# A minibinder along the strand edge of a Nudix hydrolase domain

The starting design was a 90-residue minibinder that lay against a strand and the neighbouring helices of its target, a Nudix hydrolase domain-containing protein.

Target sequence: MAIALSCGLVLLNEDAEILLAHATETRHWDIPKGAPEPGESDREAALRETREETGLVLAPHTLIELGRFALRRGKDVHLFATRLRRADISLNALICTSMFASYHSGRLIPEMDAYRWASADDVPHYASQSLARLFAVALPLAEIHARLLAAGR

Starting binder sequence: MAVKSADVIFNGKSYTVKMWTDDEGELFVAVIDNETGKGESRLLRTAQQIREFLDQYGIDLLELFDALGLDWEEVNEALDGDPSLRFALR

All structures and outcomes here were computed by a predictive model, and none was confirmed by experiment.

The binder's fourth strand paired with the target's strand through backbone hydrogen bonds, Gly39 with target Leu66 and Arg68, and Ser41 with target Arg68 and Ala70. At one end, the backbones of binder Thr36 and Gly37 bonded to target Arg147. At the other, binder Glu26, Leu43 and Arg45 surrounded target Arg73. Alongside, binder Val3, Lys18 and Trp20 rested against Val137 on a target helix.

Each variant was made by mutating the parent, meaning the best binder design so far, and was compared with it.

## The fourth strand and its ends

The first variant combined Thr36→Ile, Gly37→Leu, Gly39→Ser and Arg42→Glu, and predicted binding was far weaker. The model could not place the binder reliably, leaving no new contacts to interpret. Glycine fits where side chains cannot, so crowding along the paired strand was a possible cause, though no single mutation could be blamed.

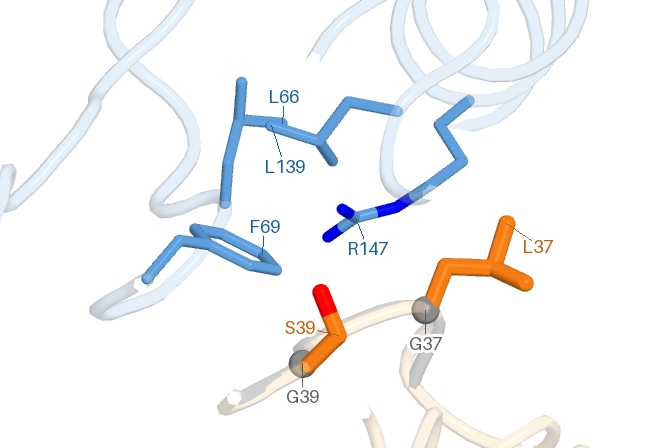
Gly39→Ser and Gly37→Leu laid onto the parent's pose, with old side chains gray, new ones orange, and target Leu66, Phe69, Leu139 and Arg147 blue. Dashes in these pictures mark polar contacts in a single prediction; the text goes by what most predictions agree on, which may be fewer bonds.

With Thr36→Gln and Gly39→Lys, the design was far less likely to bind, by the model. Again no dependable pose emerged. Both original residues had bonded through their backbones, which glutamine and lysine could also do, so the trouble may have been finding room for the new side chains.

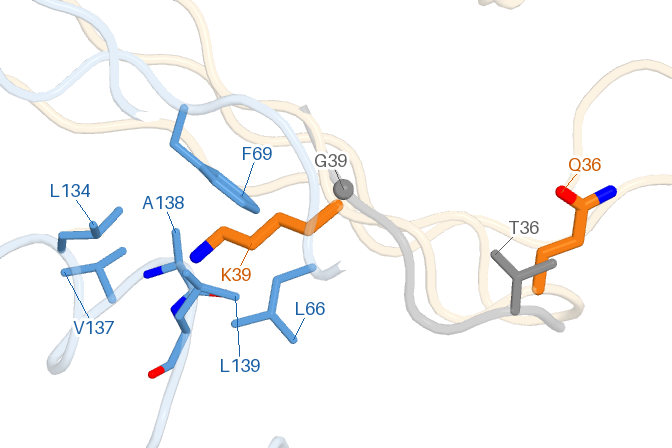
Gly39→Lys and Thr36→Gln laid onto the parent's pose, with target Leu66, Phe69, Ala138 and Leu139.

Leu43→Val with Arg45→Met was predicted to destabilize the complex. Val43 touched target Arg72 as well as Arg73, while Met45 removed a positive charge beside Arg73 but hardly reached that residue. These contacts did not explain the decline.

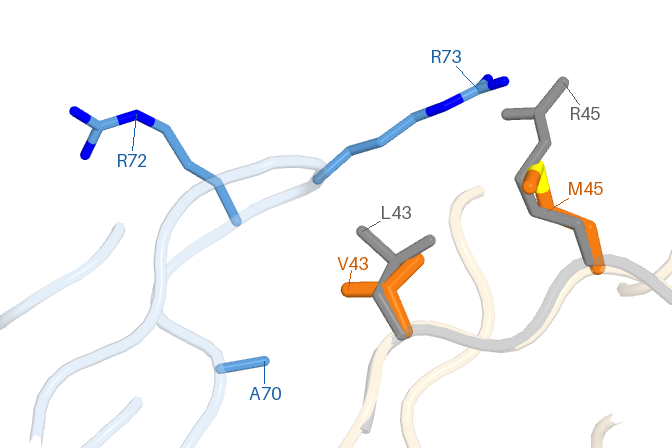
Leu43→Val and Arg45→Met, with target Ala70, Arg72 and Arg73.

## The helix contact and the neighbouring strand

Trp20→Tyr, in the second strand, and Gly37→Pro left predicted binding about the same, and the parent was retained. Tyr20 kept the contact with target Val137 and added Arg133. Pro37 leaned on target Arg147, but the hydrogen bonds from binder positions 36 and 37 disappeared, as did that from Asp23 to target Gln129. Gains and losses may have cancelled.

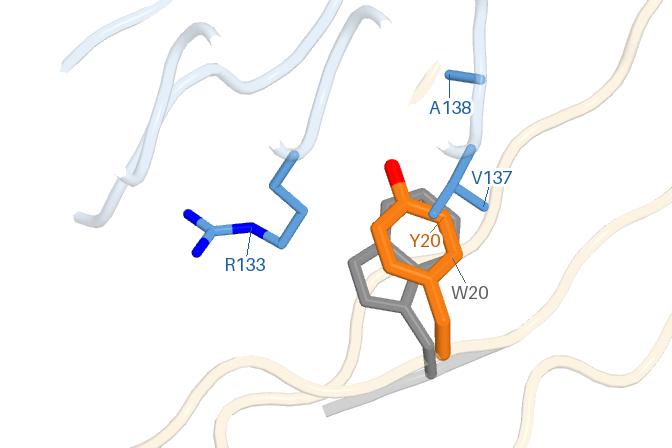
Trp20→Tyr, with target Arg133, Val137 and Ala138.

A variant carrying Trp20→Tyr, Asp23→Leu, Gly37→Asp and Glu40→Phe was expected to be a much weaker binder. Asp37 gained a salt bridge to target Arg147, Phe40 lay against target Arg68, and Tyr20 touched more of the helix. However, Leu23 could not hydrogen-bond to target Gln129, and binder Ser41 lost its backbone pairing with target Ala70. Those bonds may have mattered more than the added contacts.

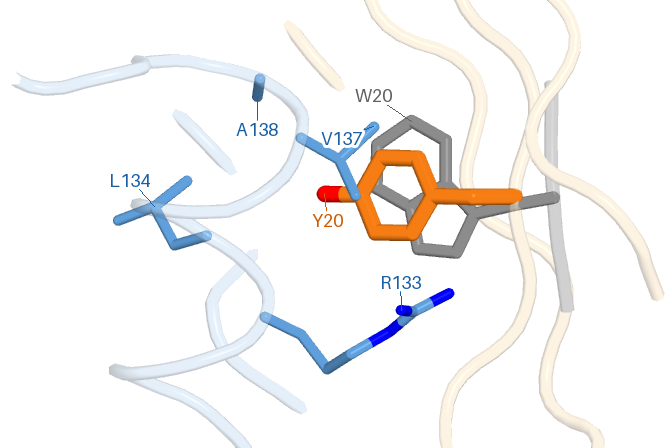
Trp20→Tyr, with target Arg133, Leu134, Val137 and Ala138.

Glu40→Asp alone weakened predicted binding. The mutation shortened the side chain and kept its charge. Both versions only grazed target Arg68 and Phe69, so the contacts offered no explanation.

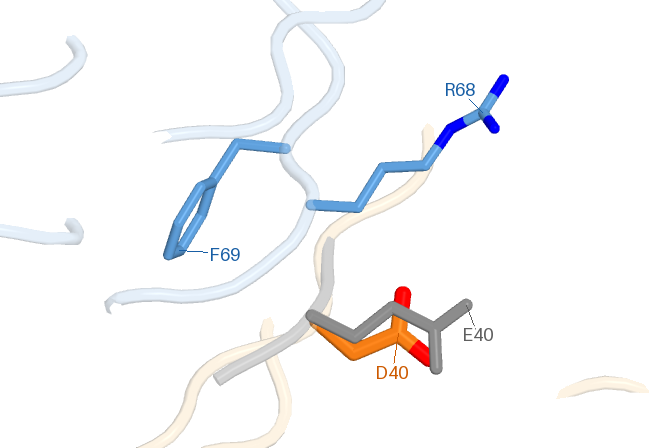
Glu40→Asp, with target Arg68 and Phe69.

## Around target Arg73

The loop mutation Arg45→Asp was predicted to stabilize the complex, and this variant became the parent. Arg45 had held a positive charge near target Arg73, whereas aspartate formed a salt bridge with it. Turning repulsion into attraction probably explained the gain; the earlier methionine could only have removed the repulsion.

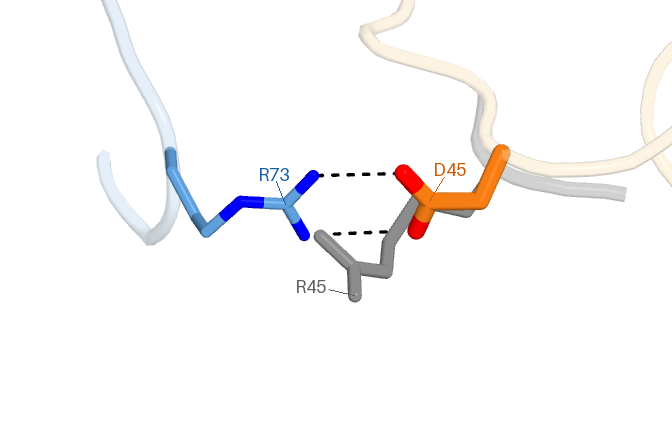
Arg45→Asp, with target Arg73.

Glu26→Asp, in the third strand, made no appreciable difference to predicted binding and was not adopted at this step. The shorter acid kept the salt bridge to target Arg73, suggesting that either length could serve.

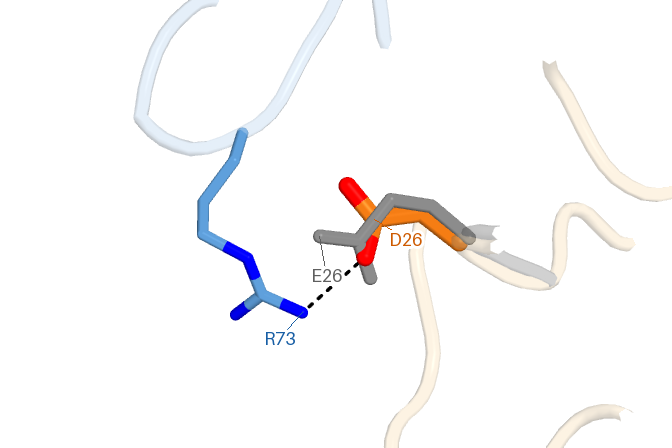
Glu26→Asp, with target Arg73.

## Across the binder's sheet

Val3→Pro together with Lys38→Ile made the design more likely to bind, by the model, and both were carried forward. Pro3 stayed against target Val137, while Ile38 still touched target Glu65 but gave up lysine's salt bridge to it. Binder Trp20 also reached target Ala138. Isoleucine favors strands and proline stiffens loops, so either might have steadied the binder.

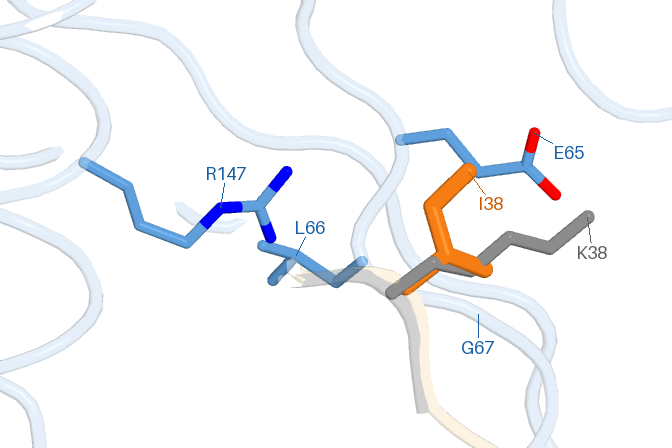
Lys38→Ile, with target Glu65, Leu66, Gly67 and Arg147.

For Lys18→Gln with Gly39→Phe, predicted binding was far weaker, and the binder's placement became uncertain. In the parent, Lys18 had bonded to the backbone of target Val137 and formed a salt bridge with target Glu143. Glutamine lacked the charge for that bridge, but a bulky ring at position 39 was at least as plausible a cause.

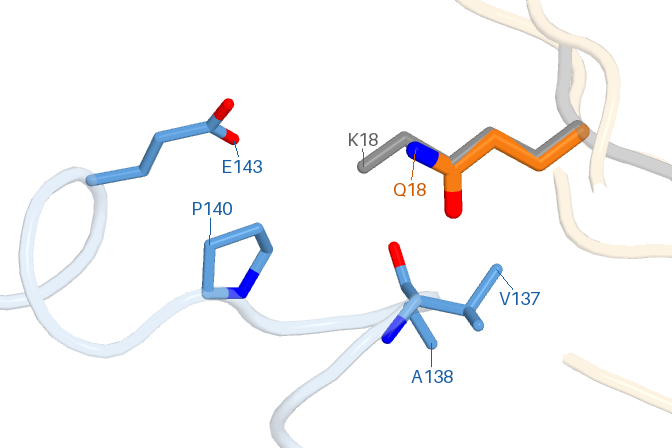
Lys18→Gln laid onto the parent's pose, with target Val137, Ala138, Pro140 and Glu143.

Combining Trp20→Phe with the reversal Ile38→Lys gave what was expected to be a weaker binder. The smaller ring kept target Arg133 and Val137 but lost Ala138. Lys38 recovered its salt bridge to target Glu65, which was evidently not enough to make the pair favorable.

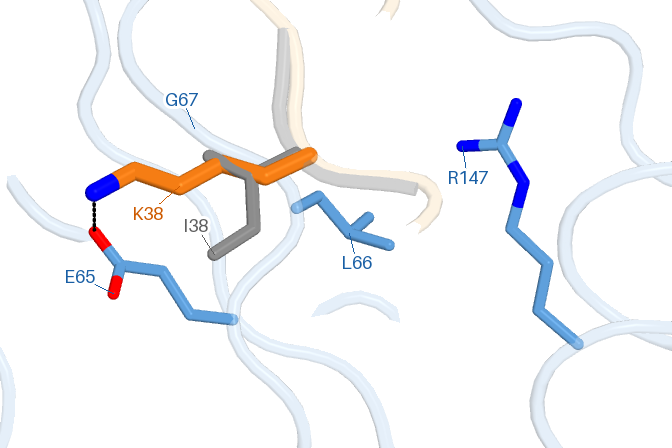
Ile38→Lys, with target Glu65, Leu66, Gly67 and Arg147.

Phe28→Trp and Asp45→Asn were predicted to destabilize the complex severely. The larger third-strand ring spread from target Ala70 to Leu71 and Arg133, while Asn45 offered target Arg73 a hydrogen bond in place of a salt bridge. Binder Ser41 also lost its backbone pairing with Ala70. The missing charge, a displaced strand or both may have been responsible.

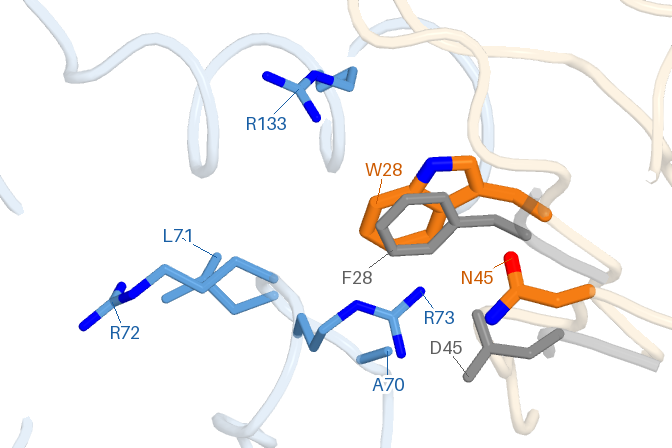
Phe28→Trp and Asp45→Asn, with target Ala70, Leu71, Arg73 and Arg133.

The variant with Trp20→Val, Asp22→Met, Gly39→Trp and Glu40→Ile was far less likely to bind, by the model, which found no trustworthy arrangement. Asp22 and Glu40 had only brushed the target. Suspicion therefore fell on losing the ring against the target helix and adding one within the strand pairing.

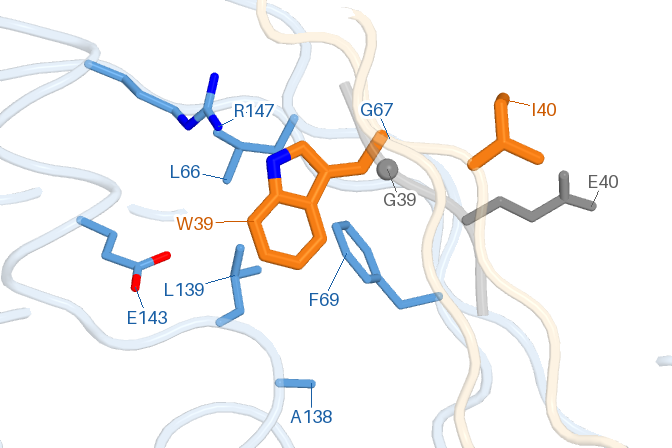
Gly39→Trp and Glu40→Ile, with target Leu66, Gly67, Phe69 and Leu139.

Ile38→Lys with Ser41→Thr sharply weakened predicted binding. Thr41 kept serine's hydrogen bonds and its contact with target Phe69, Lys38 bridged to target Glu65 again, and binder Trp20 lost touch with target Ala138. Threonine's extra methyl group may have fitted poorly, but the contacts did not account for so large a drop.

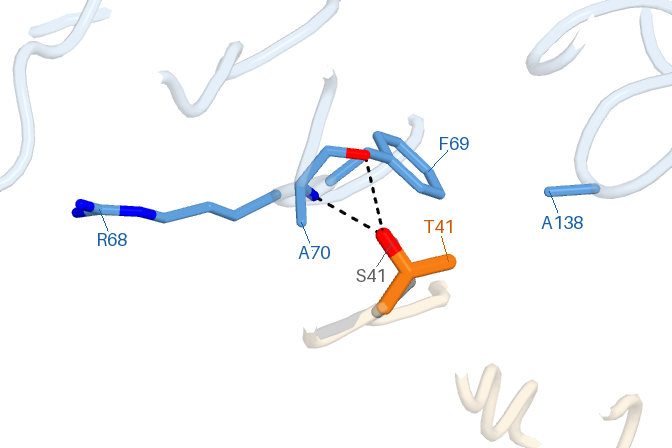
Ser41→Thr, with target Arg68, Phe69, Ala70 and Ala138.

Together, Lys18→Arg, Trp20→Tyr, Glu40→Ile and Ser41→Thr were expected to make a much weaker binder. Arg18 bonded to the backbone of target Ala138 instead of Val137, Tyr20 preserved the helix contacts, and Ile40 made little contact. Thr41 lost its hydrogen bonding to target Ala70, again suggesting that this end of the pairing was sensitive.

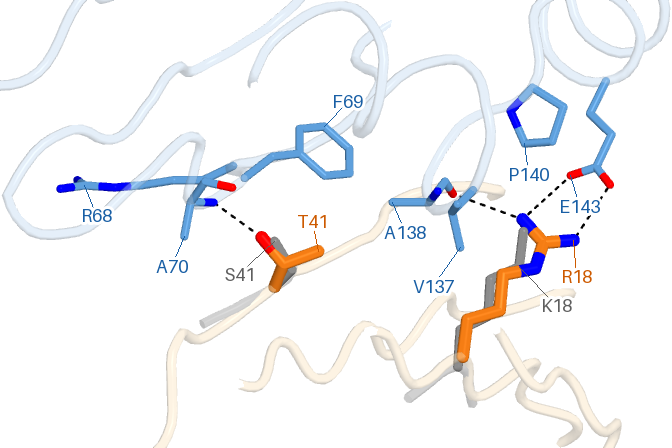
Ser41→Thr and Lys18→Arg, with target Phe69, Ala70, Val137, Ala138 and Glu143.

## The third and fourth strands

With Glu26→Asp, Ile32→Phe, Leu43→Ile and Gln56→Glu, predicted binding was stronger, and all four entered the parent. Ile32 had scarcely reached target Ala138, whereas Phe32 settled against target Phe69, Ala138 and Leu139, a hydrophobic patch suited to an aromatic ring. Ile43 kept target Arg73 and added Ala70 and Arg72. Asp26, which had changed little on its own, retained its salt bridge, and helical position 56 made no lasting target contact. Better packing at 32 or 43 was thus the likeliest cause, though neither was tested alone.

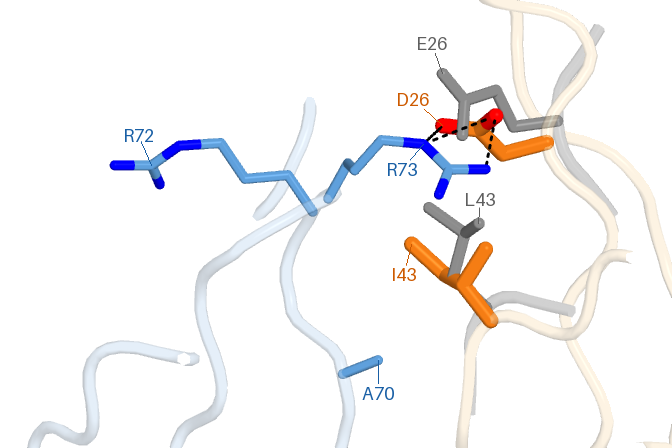
Leu43→Ile and Glu26→Asp, with target Ala70, Arg72 and Arg73.

Ile38→Pro was predicted to destabilize the complex. Isoleucine had rested on target Glu65, but proline only skimmed that region, and binder Thr36 lost its hydrogen bond to target Arg147. Proline's constrained backbone probably suited this strand position poorly.

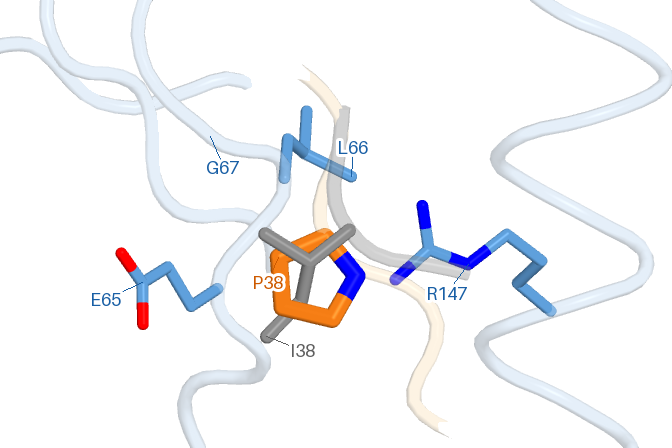
Ile38→Pro, with target Glu65, Leu66, Gly67 and Arg147.

Gly39→Leu with Ser41→Tyr left the design far less likely to bind, by the model, and without a reliable pose. Both small residues that paired with the target strand had become bulky, plausibly holding the backbones apart.

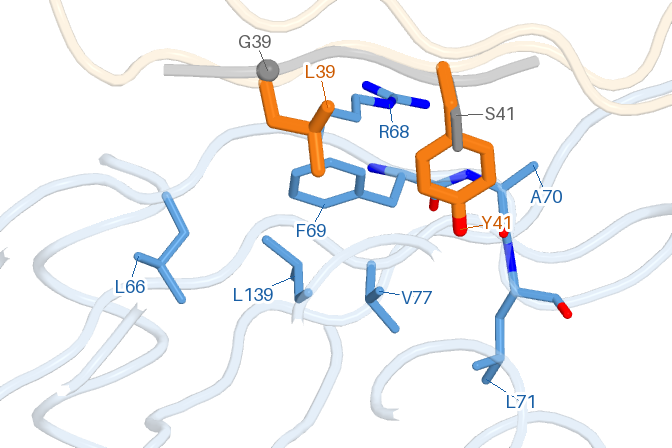
Ser41→Tyr and Gly39→Leu laid onto the parent's pose, with target Leu66, Arg68, Phe69 and Ala70.

## The interface as a whole

The best design carried Val3→Pro, Glu26→Asp, Ile32→Phe, Lys38→Ile, Leu43→Ile, Arg45→Asp and Gln56→Glu. Its interface was modelled with confidence, and it was expected to be a far stronger binder than the starting design.

Final binder sequence: MAPKSADVIFNGKSYTVKMWTDDEGDLFVAVFDNETGIGESRILDTAQQIREFLDEYGIDLLELFDALGLDWEEVNEALDGDPSLRFALR

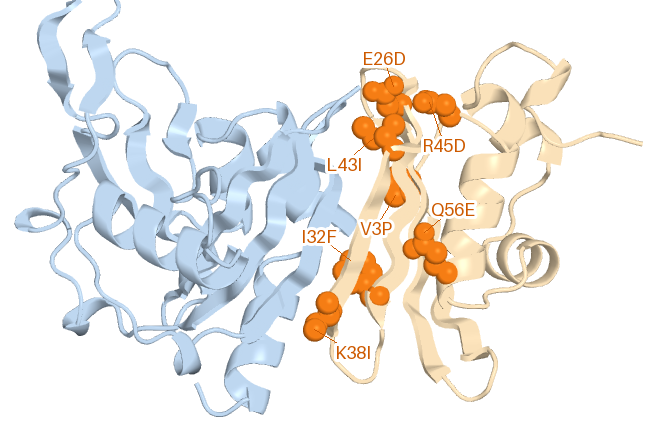
The final complex, with the target pale blue, the binder pale orange, and side chains that differ from the start as orange spheres.

The predictions favored a binder that paired closely with the target strand from Leu66 to Ala70, using glycine at binder position 39 and serine at 41. Every variant that enlarged either had far weaker predicted binding, although each carried other mutations too. Near target Arg73, they favored acidic side chains: aspartate at binder position 45, the only gain traced to a single mutation, and either acid at 26.

Around that pairing, the preferred binder placed Phe32 on the hydrophobic patch, Trp20 against the target helix, Phe28 on target Ala70, and isoleucines at 38 and 43, with support coming mostly from combined mutations. The predictions argued against bulk at 39 or 41, proline at 38, aspartate at 40, a positive charge at 45, and extra side-chain contacts gained at the expense of the backbone pairing.